Biochemist: The target is thioredoxin: MDLTTLKNLIASETGVAVYFSAPNCGVCHALRPKIEELFSEKFPSVKFVHVQIDKSPGISGEYSVFSAPTLLVFFEGKEFLRKVRLMSIQELQGTIARPYKMLF

The starting nanobody, numbered sequentially, is: EVQLVESGGGLVQPGGSLRLSCAASGFTFSYYFMSWVRQAPGKGLEWIGRIARNGITYYNPSLKSLVTISRDNSKNTLYLQMNSLRAEDTATYYCATNIILGSGGPVKVYWGQGTTVTVSS

Structural biologist: All structures and binding outcomes here are computed, and none is measured.

Biochemist: Is the variant with alanine 52 to aspartate and valine 107 to isoleucine worse at binding than the starting nanobody?

Structural biologist: Yes, it is predicted to be far worse. In the parent, CDR2's Ala52 rests against target Ser12, and CDR3's Val107 against target Met102. The variant has no reliable pose, and either mutation could be responsible.

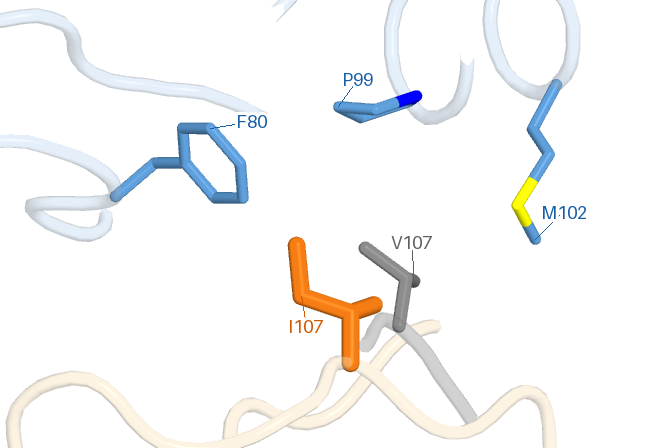
Valine 107 to isoleucine, overlaid on the parent's pose, with the old side chain gray, the new orange, and target Phe80, Pro99 and Met102 blue. Dashes in these pictures mark polar contacts in a single prediction; only those that persist from model to model count as bonds in the text.

Biochemist: Is tyrosine 31 to arginine with isoleucine 56 to arginine a gain or a loss?

Structural biologist: A large predicted loss. Tyr31 in CDR1 grazes target Lys78, and Ile56 lies against target Ser12. The arginines cannot be placed confidently, though positive charge near that lysine may be unwelcome.

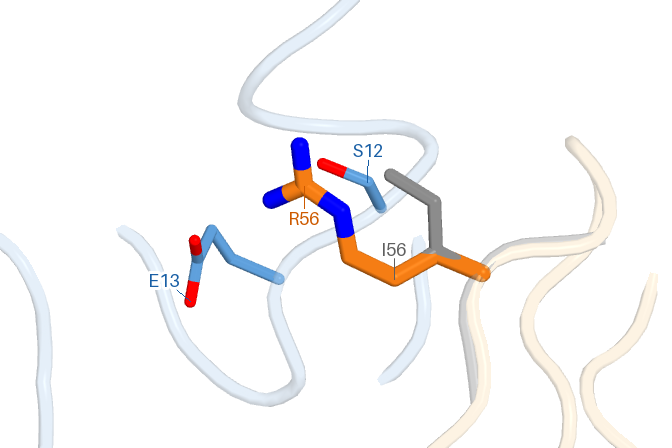
Isoleucine 56 to arginine, overlaid on the parent's pose beside target Ser12 and Glu13.

Biochemist: Which way does binding move with tyrosine 32 to phenylalanine and tyrosine 58 to phenylalanine?

Structural biologist: Downward, in the prediction. Tyr32 leans on target Lys78, while Tyr58 hydrogen-bonds to the backbone of target Ser12. Both lose their hydroxyls, but the uncertain pose leaves open which matters.

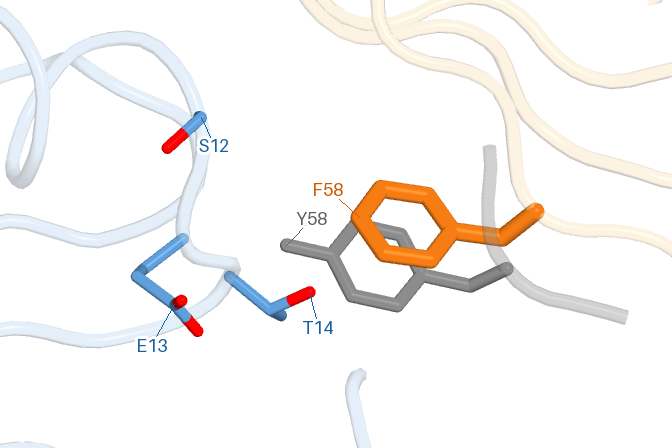
Tyrosine 58 to phenylalanine near target Ser12, Glu13 and Thr14.

Biochemist: Is asparagine 98 to arginine worse than the parent?

Structural biologist: Yes, predicted binding is weaker. Asn98 in CDR3 hydrogen-bonds to target Glu76. Arginine offers a complementary charge but yields no dependable pose, perhaps because it is too long.

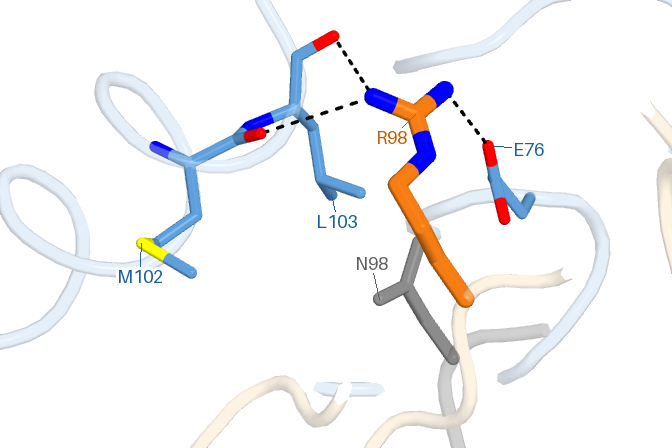
Asparagine 98 to arginine near target Glu76, Met102 and Leu103.

Biochemist: Do alanine 52 to arginine and asparagine 54 to proline bring a gain or a loss?

Structural biologist: A heavy loss, as modelled. Both original residues sit against target Ser12. Arginine might crowd that spot and proline might distort CDR2, but no trustworthy pose shows either.

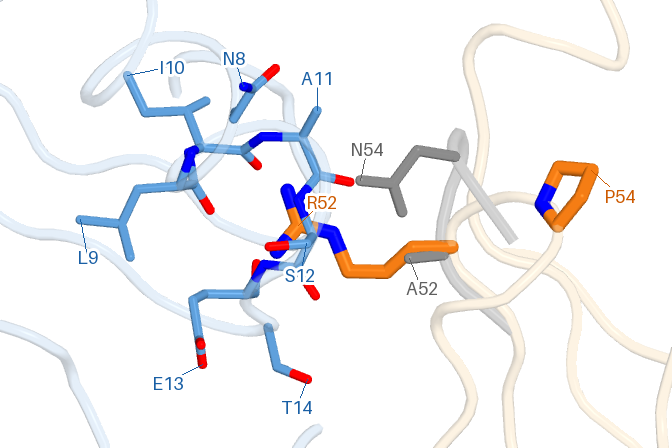
Alanine 52 to arginine and asparagine 54 to proline, overlaid on the parent's pose along target Asn8 to Thr14.

Biochemist: For tyrosine 31 to glutamine with tyrosine 58 to histidine, what is the direction of change?

Structural biologist: Essentially none is predicted, so the parent stays. Gln31 brushes target Glu76 as well as Lys78. His58 only grazes target Ser12, suggesting that the tyrosine's hydrogen bond is dispensable in this pairing.

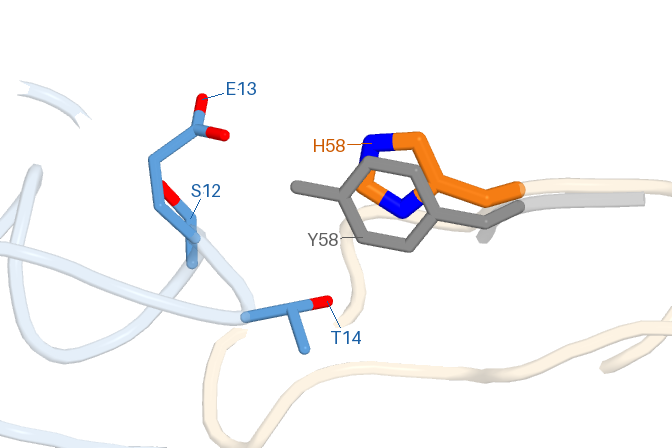
Tyrosine 58 to histidine beside target Ser12, Glu13 and Thr14.

Biochemist: Is the variant with tyrosine 31 to glutamate and isoleucine 56 to valine worse?

Structural biologist: No, it is predicted to be better, and becomes the parent. The contacts hardly explain it: Glu31 still just brushes target Lys78, and Val56 still meets target Ser12. Glutamate may suit the lysine's charge, although binder Arg53 now also lies near that lysine.

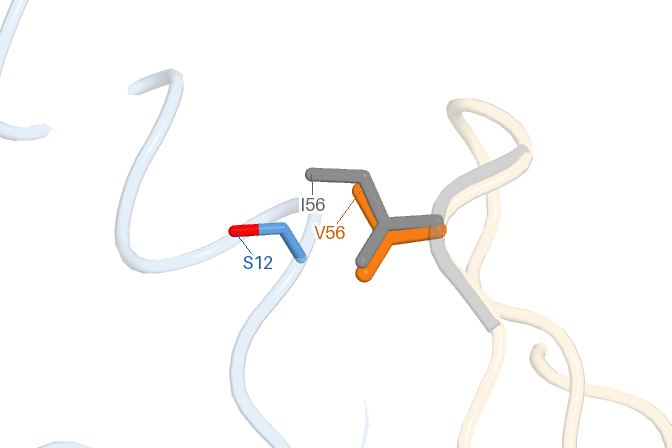
Isoleucine 56 to valine beside target Ser12.

Biochemist: On this parent, is asparagine 98 to arginine a gain or a loss?

Structural biologist: A computed loss. Arg98 replaces the hydrogen bond to target Glu76 with a salt bridge and bonds to the backbone of target Met102 and Leu103. However, binder Arg50 loses its own links to Glu76 and Leu103, so the arginines seem to compete.

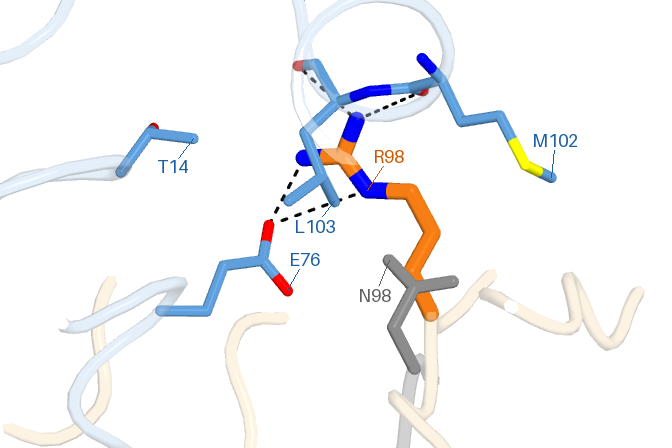
Asparagine 98 to arginine among target Thr14, Glu76, Met102 and Leu103.

Biochemist: Where does binding go with phenylalanine 33 to tyrosine and glycine 105 to tryptophan?

Structural biologist: Sharply downward, by prediction. Phe33 nestles against target Ala11, Ser12, Glu13 and Glu76, while Gly105 skims target Phe80. An added hydroxyl or a bulky indole might not fit, but the variant's placement is uncertain.

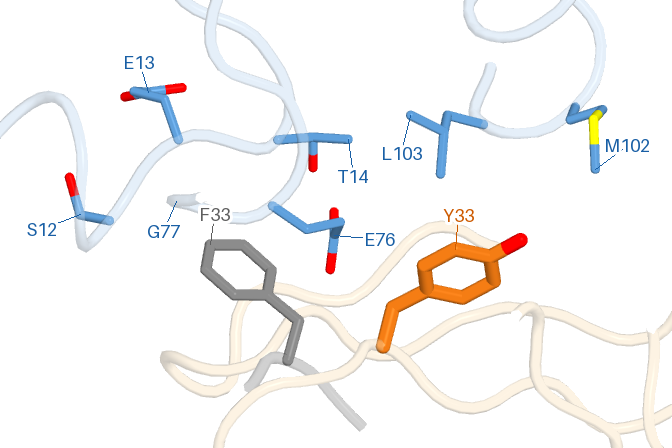
Phenylalanine 33 to tyrosine, with target residues including Ser12, Glu13 and Glu76.

Biochemist: Is tyrosine 32 to tryptophan with asparagine 54 to glycine worse?

Structural biologist: Yes, far worse in the prediction. Tyr32 contacts target Lys78, and Asn54 target Ser12. The larger ring may crowd, or glycine may loosen CDR2; without a credible pose, both are conjecture.

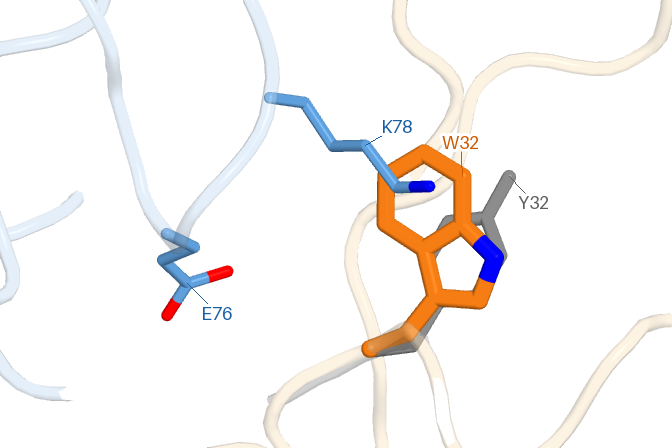
Tyrosine 32 to tryptophan, overlaid on the parent's pose near target Glu76 and Lys78.

Biochemist: Is asparagine 98 to leucine a gain or a loss?

Structural biologist: A large predicted loss, with no settled pose. Leucine is close to asparagine in size but cannot hydrogen-bond to target Glu76, which suggests that this carboxylate needs a polar neighbor.

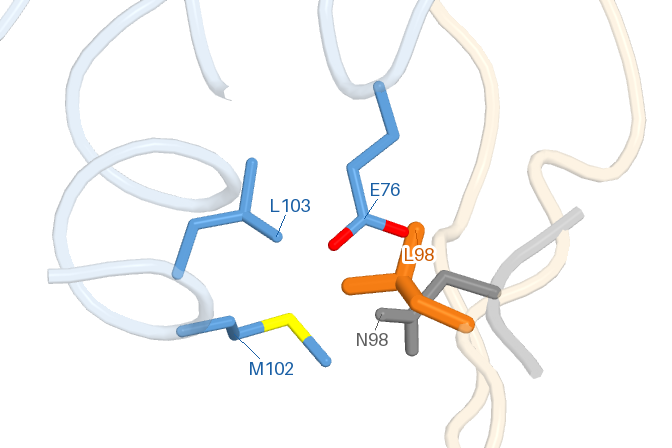
Asparagine 98 to leucine near target Glu76, Met102 and Leu103.

Biochemist: Which way does arginine 53 to isoleucine move binding?

Structural biologist: Upward, as modelled, and it is carried forward. Arg53 touches target Ala11 and bonds to the backbone of target Gly77, but sits near the positive Lys78. Ile53 keeps the Ala11 contact and adds a backbone-to-backbone hydrogen bond there, while binder Glu31 gains a backbone hydrogen bond to Lys78. Relieving charge repulsion plausibly helps.

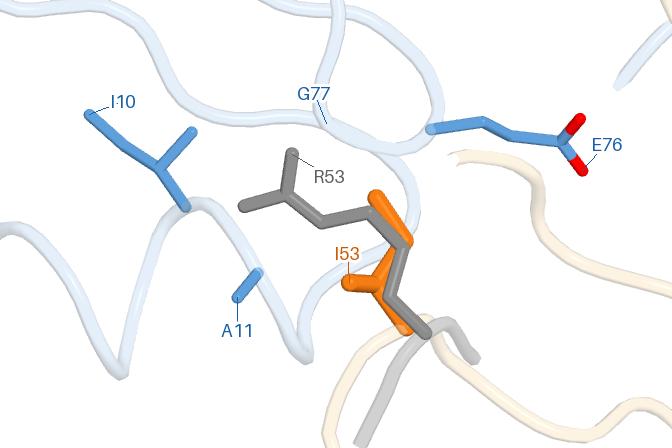
Arginine 53 to isoleucine among target Ile10, Ala11, Glu76 and Gly77.

Biochemist: Is arginine 50 to histidine worse than this parent?

Structural biologist: Yes, it is expected to bind far worse. Arg50 ties together three parts of the target, hydrogen-bonding to Thr14 and the Leu103 backbone and forming a salt bridge with Glu76. Histidine gives no convincing pose; shorter and mostly neutral, it probably cannot span them.

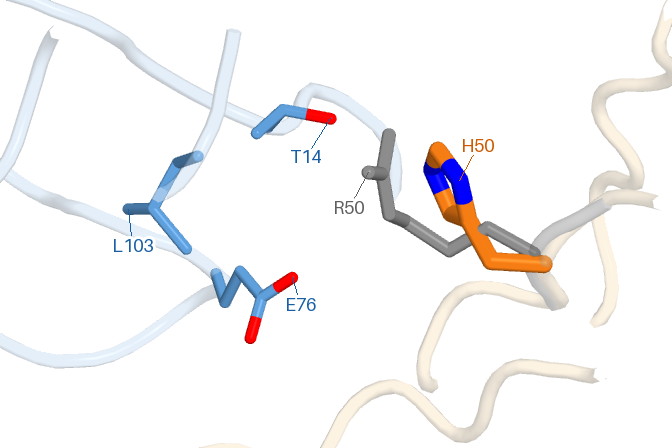
Arginine 50 to histidine, overlaid on the parent's pose near target Thr14, Glu76 and Leu103.

Biochemist: Is glycine 105 to tryptophan with valine 109 to tyrosine a gain or a loss?

Structural biologist: A modelled loss. Trp105 merely skims target Phe80, as glycine does, and Tyr109 loses valine's faint touch on target Met102. The rings add no packing, and binder Asn98 loses its packing against target Glu76 and Leu103.

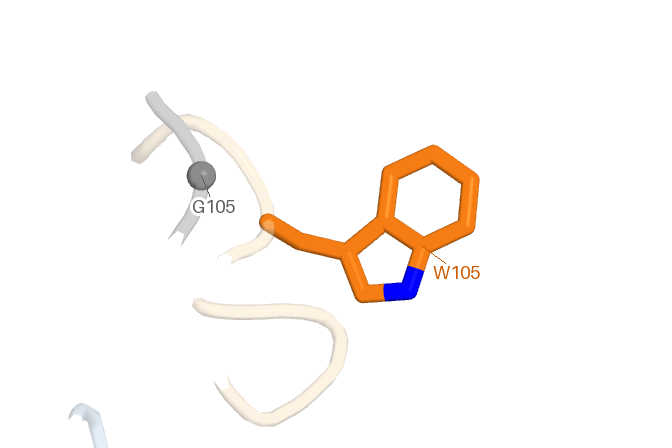
Glycine 105 to tryptophan, with no target residue close enough to draw.

Biochemist: What direction does binding take with glycine 104 to serine and valine 107 to leucine?

Structural biologist: Upward in the prediction, making this the parent. Ser104 keeps the backbone pairing with target Phe80 and adds another hydrogen bond to that strand's backbone. Leu107 reaches beyond target Met102 to Pro99 and Leu103, a hydrophobic helical patch. Either mutation could supply the gain.

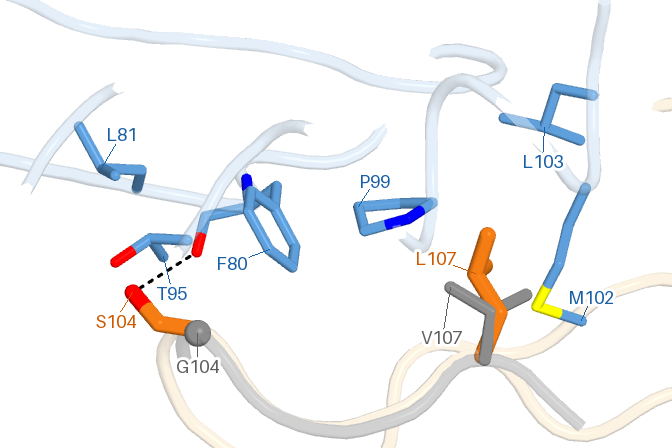
Glycine 104 to serine and valine 107 to leucine, with target residues including Phe80, Pro99, Met102 and Leu103.

Biochemist: Is asparagine 98 to arginine with leucine 107 to valine worse?

Structural biologist: Yes, predicted binding falls. Arg98 engages target Glu76 and Leu103, again at binder Arg50's expense, and Val107 falls short of Leu103. The parent's salt bridge from Glu31 to target Lys78 also disappears.

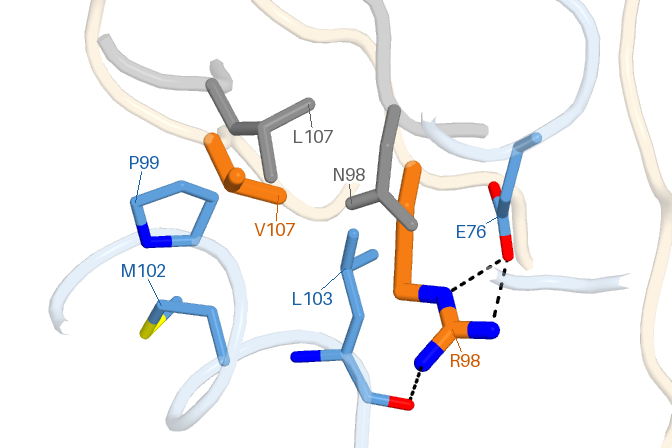
Asparagine 98 to arginine and leucine 107 to valine near target Glu76, Pro99, Met102 and Leu103.

Biochemist: Is asparagine 98 to arginine with proline 106 to aspartate a gain or a loss?

Structural biologist: A predicted loss. Pro106 has no steady contact, whereas Asp106 pairs with the target's own Arg98, and the binder's Arg98 pairs with target Glu76. Yet binder Arg50 loses its hydrogen bond to target Thr14, Phe33 its packing there, and Glu31 its bridge to target Lys78. The new salt bridges apparently cannot compensate.

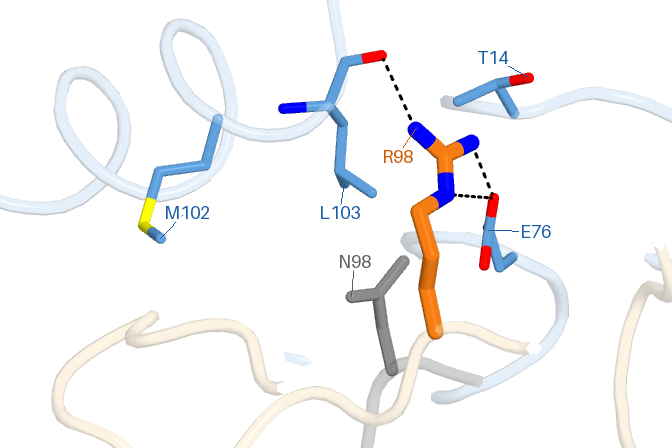
Asparagine 98 to arginine beside target Thr14, Glu76, Met102 and Leu103.

Biochemist: How does binding shift with tyrosine 32 to aspartate and arginine 50 to lysine?

Structural biologist: Downward, as computed. Asp32 trades packing on target Lys78 for a salt bridge, but binder Glu31 loses its own. Lys50 holds target Thr14 and Glu76 yet misses the Leu103 backbone, perhaps for lack of arginine's branched tip.

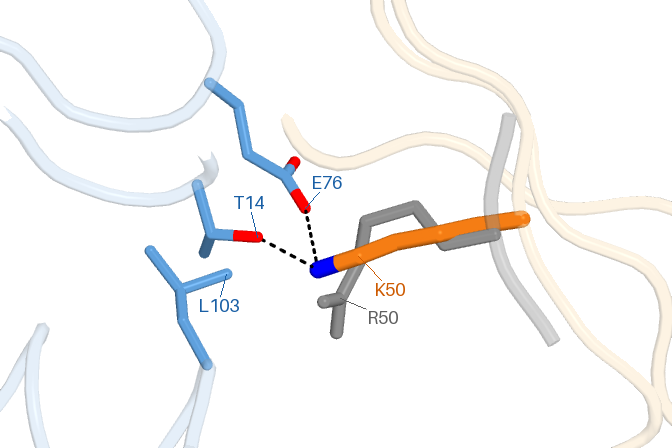
Arginine 50 to lysine near target Thr14, Glu76 and Leu103.

Biochemist: Which design ranks highest overall?

Structural biologist: The one combining tyrosine 31 to glutamate, arginine 53 to isoleucine, isoleucine 56 to valine, glycine 104 to serine and valine 107 to leucine. Its interface is confidently modelled, and it is predicted to bind far better than the start: EVQLVESGGGLVQPGGSLRLSCAASGFTFSEYFMSWVRQAPGKGLEWIGRIAINGVTYYNPSLKSLVTISRDNSKNTLYLQMNSLRAEDTATYYCATNIILGSSGPLKVYWGQGTTVTVSS

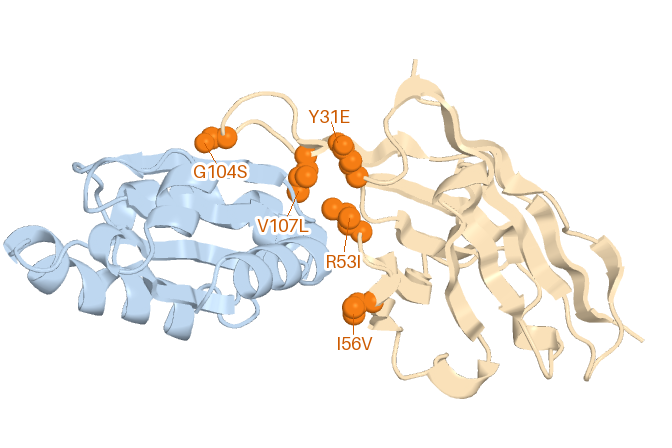
The final complex, with the target pale blue, the binder pale orange and the mutated side chains as orange spheres.

Biochemist: What does this target want from a binder?

Structural biologist: The predictions favor a polar center, with binder Arg50 and the compact Asn98 sharing target Glu76, and Phe33 packed alongside. Near target Lys78 they favor an acidic residue at binder position 31, tyrosine at 32 and an uncharged, hydrophobic side chain at 53. Around target Ser12, the best design has modest side chains at 52, 54 and 56. In CDR3, Ile100 and Ser104 meet the target strand at Phe80, while Leu107 covers the hydrophobic helix. Only positions 50, 53 and 98 are tested alone, so the other preferences are less certain.

The predictions disfavor histidine at 50, arginine or leucine at 98 and, more tentatively, bulky rings that add no packing. A new salt bridge appears to be a poor trade when it displaces existing contacts, especially those of binder Arg50.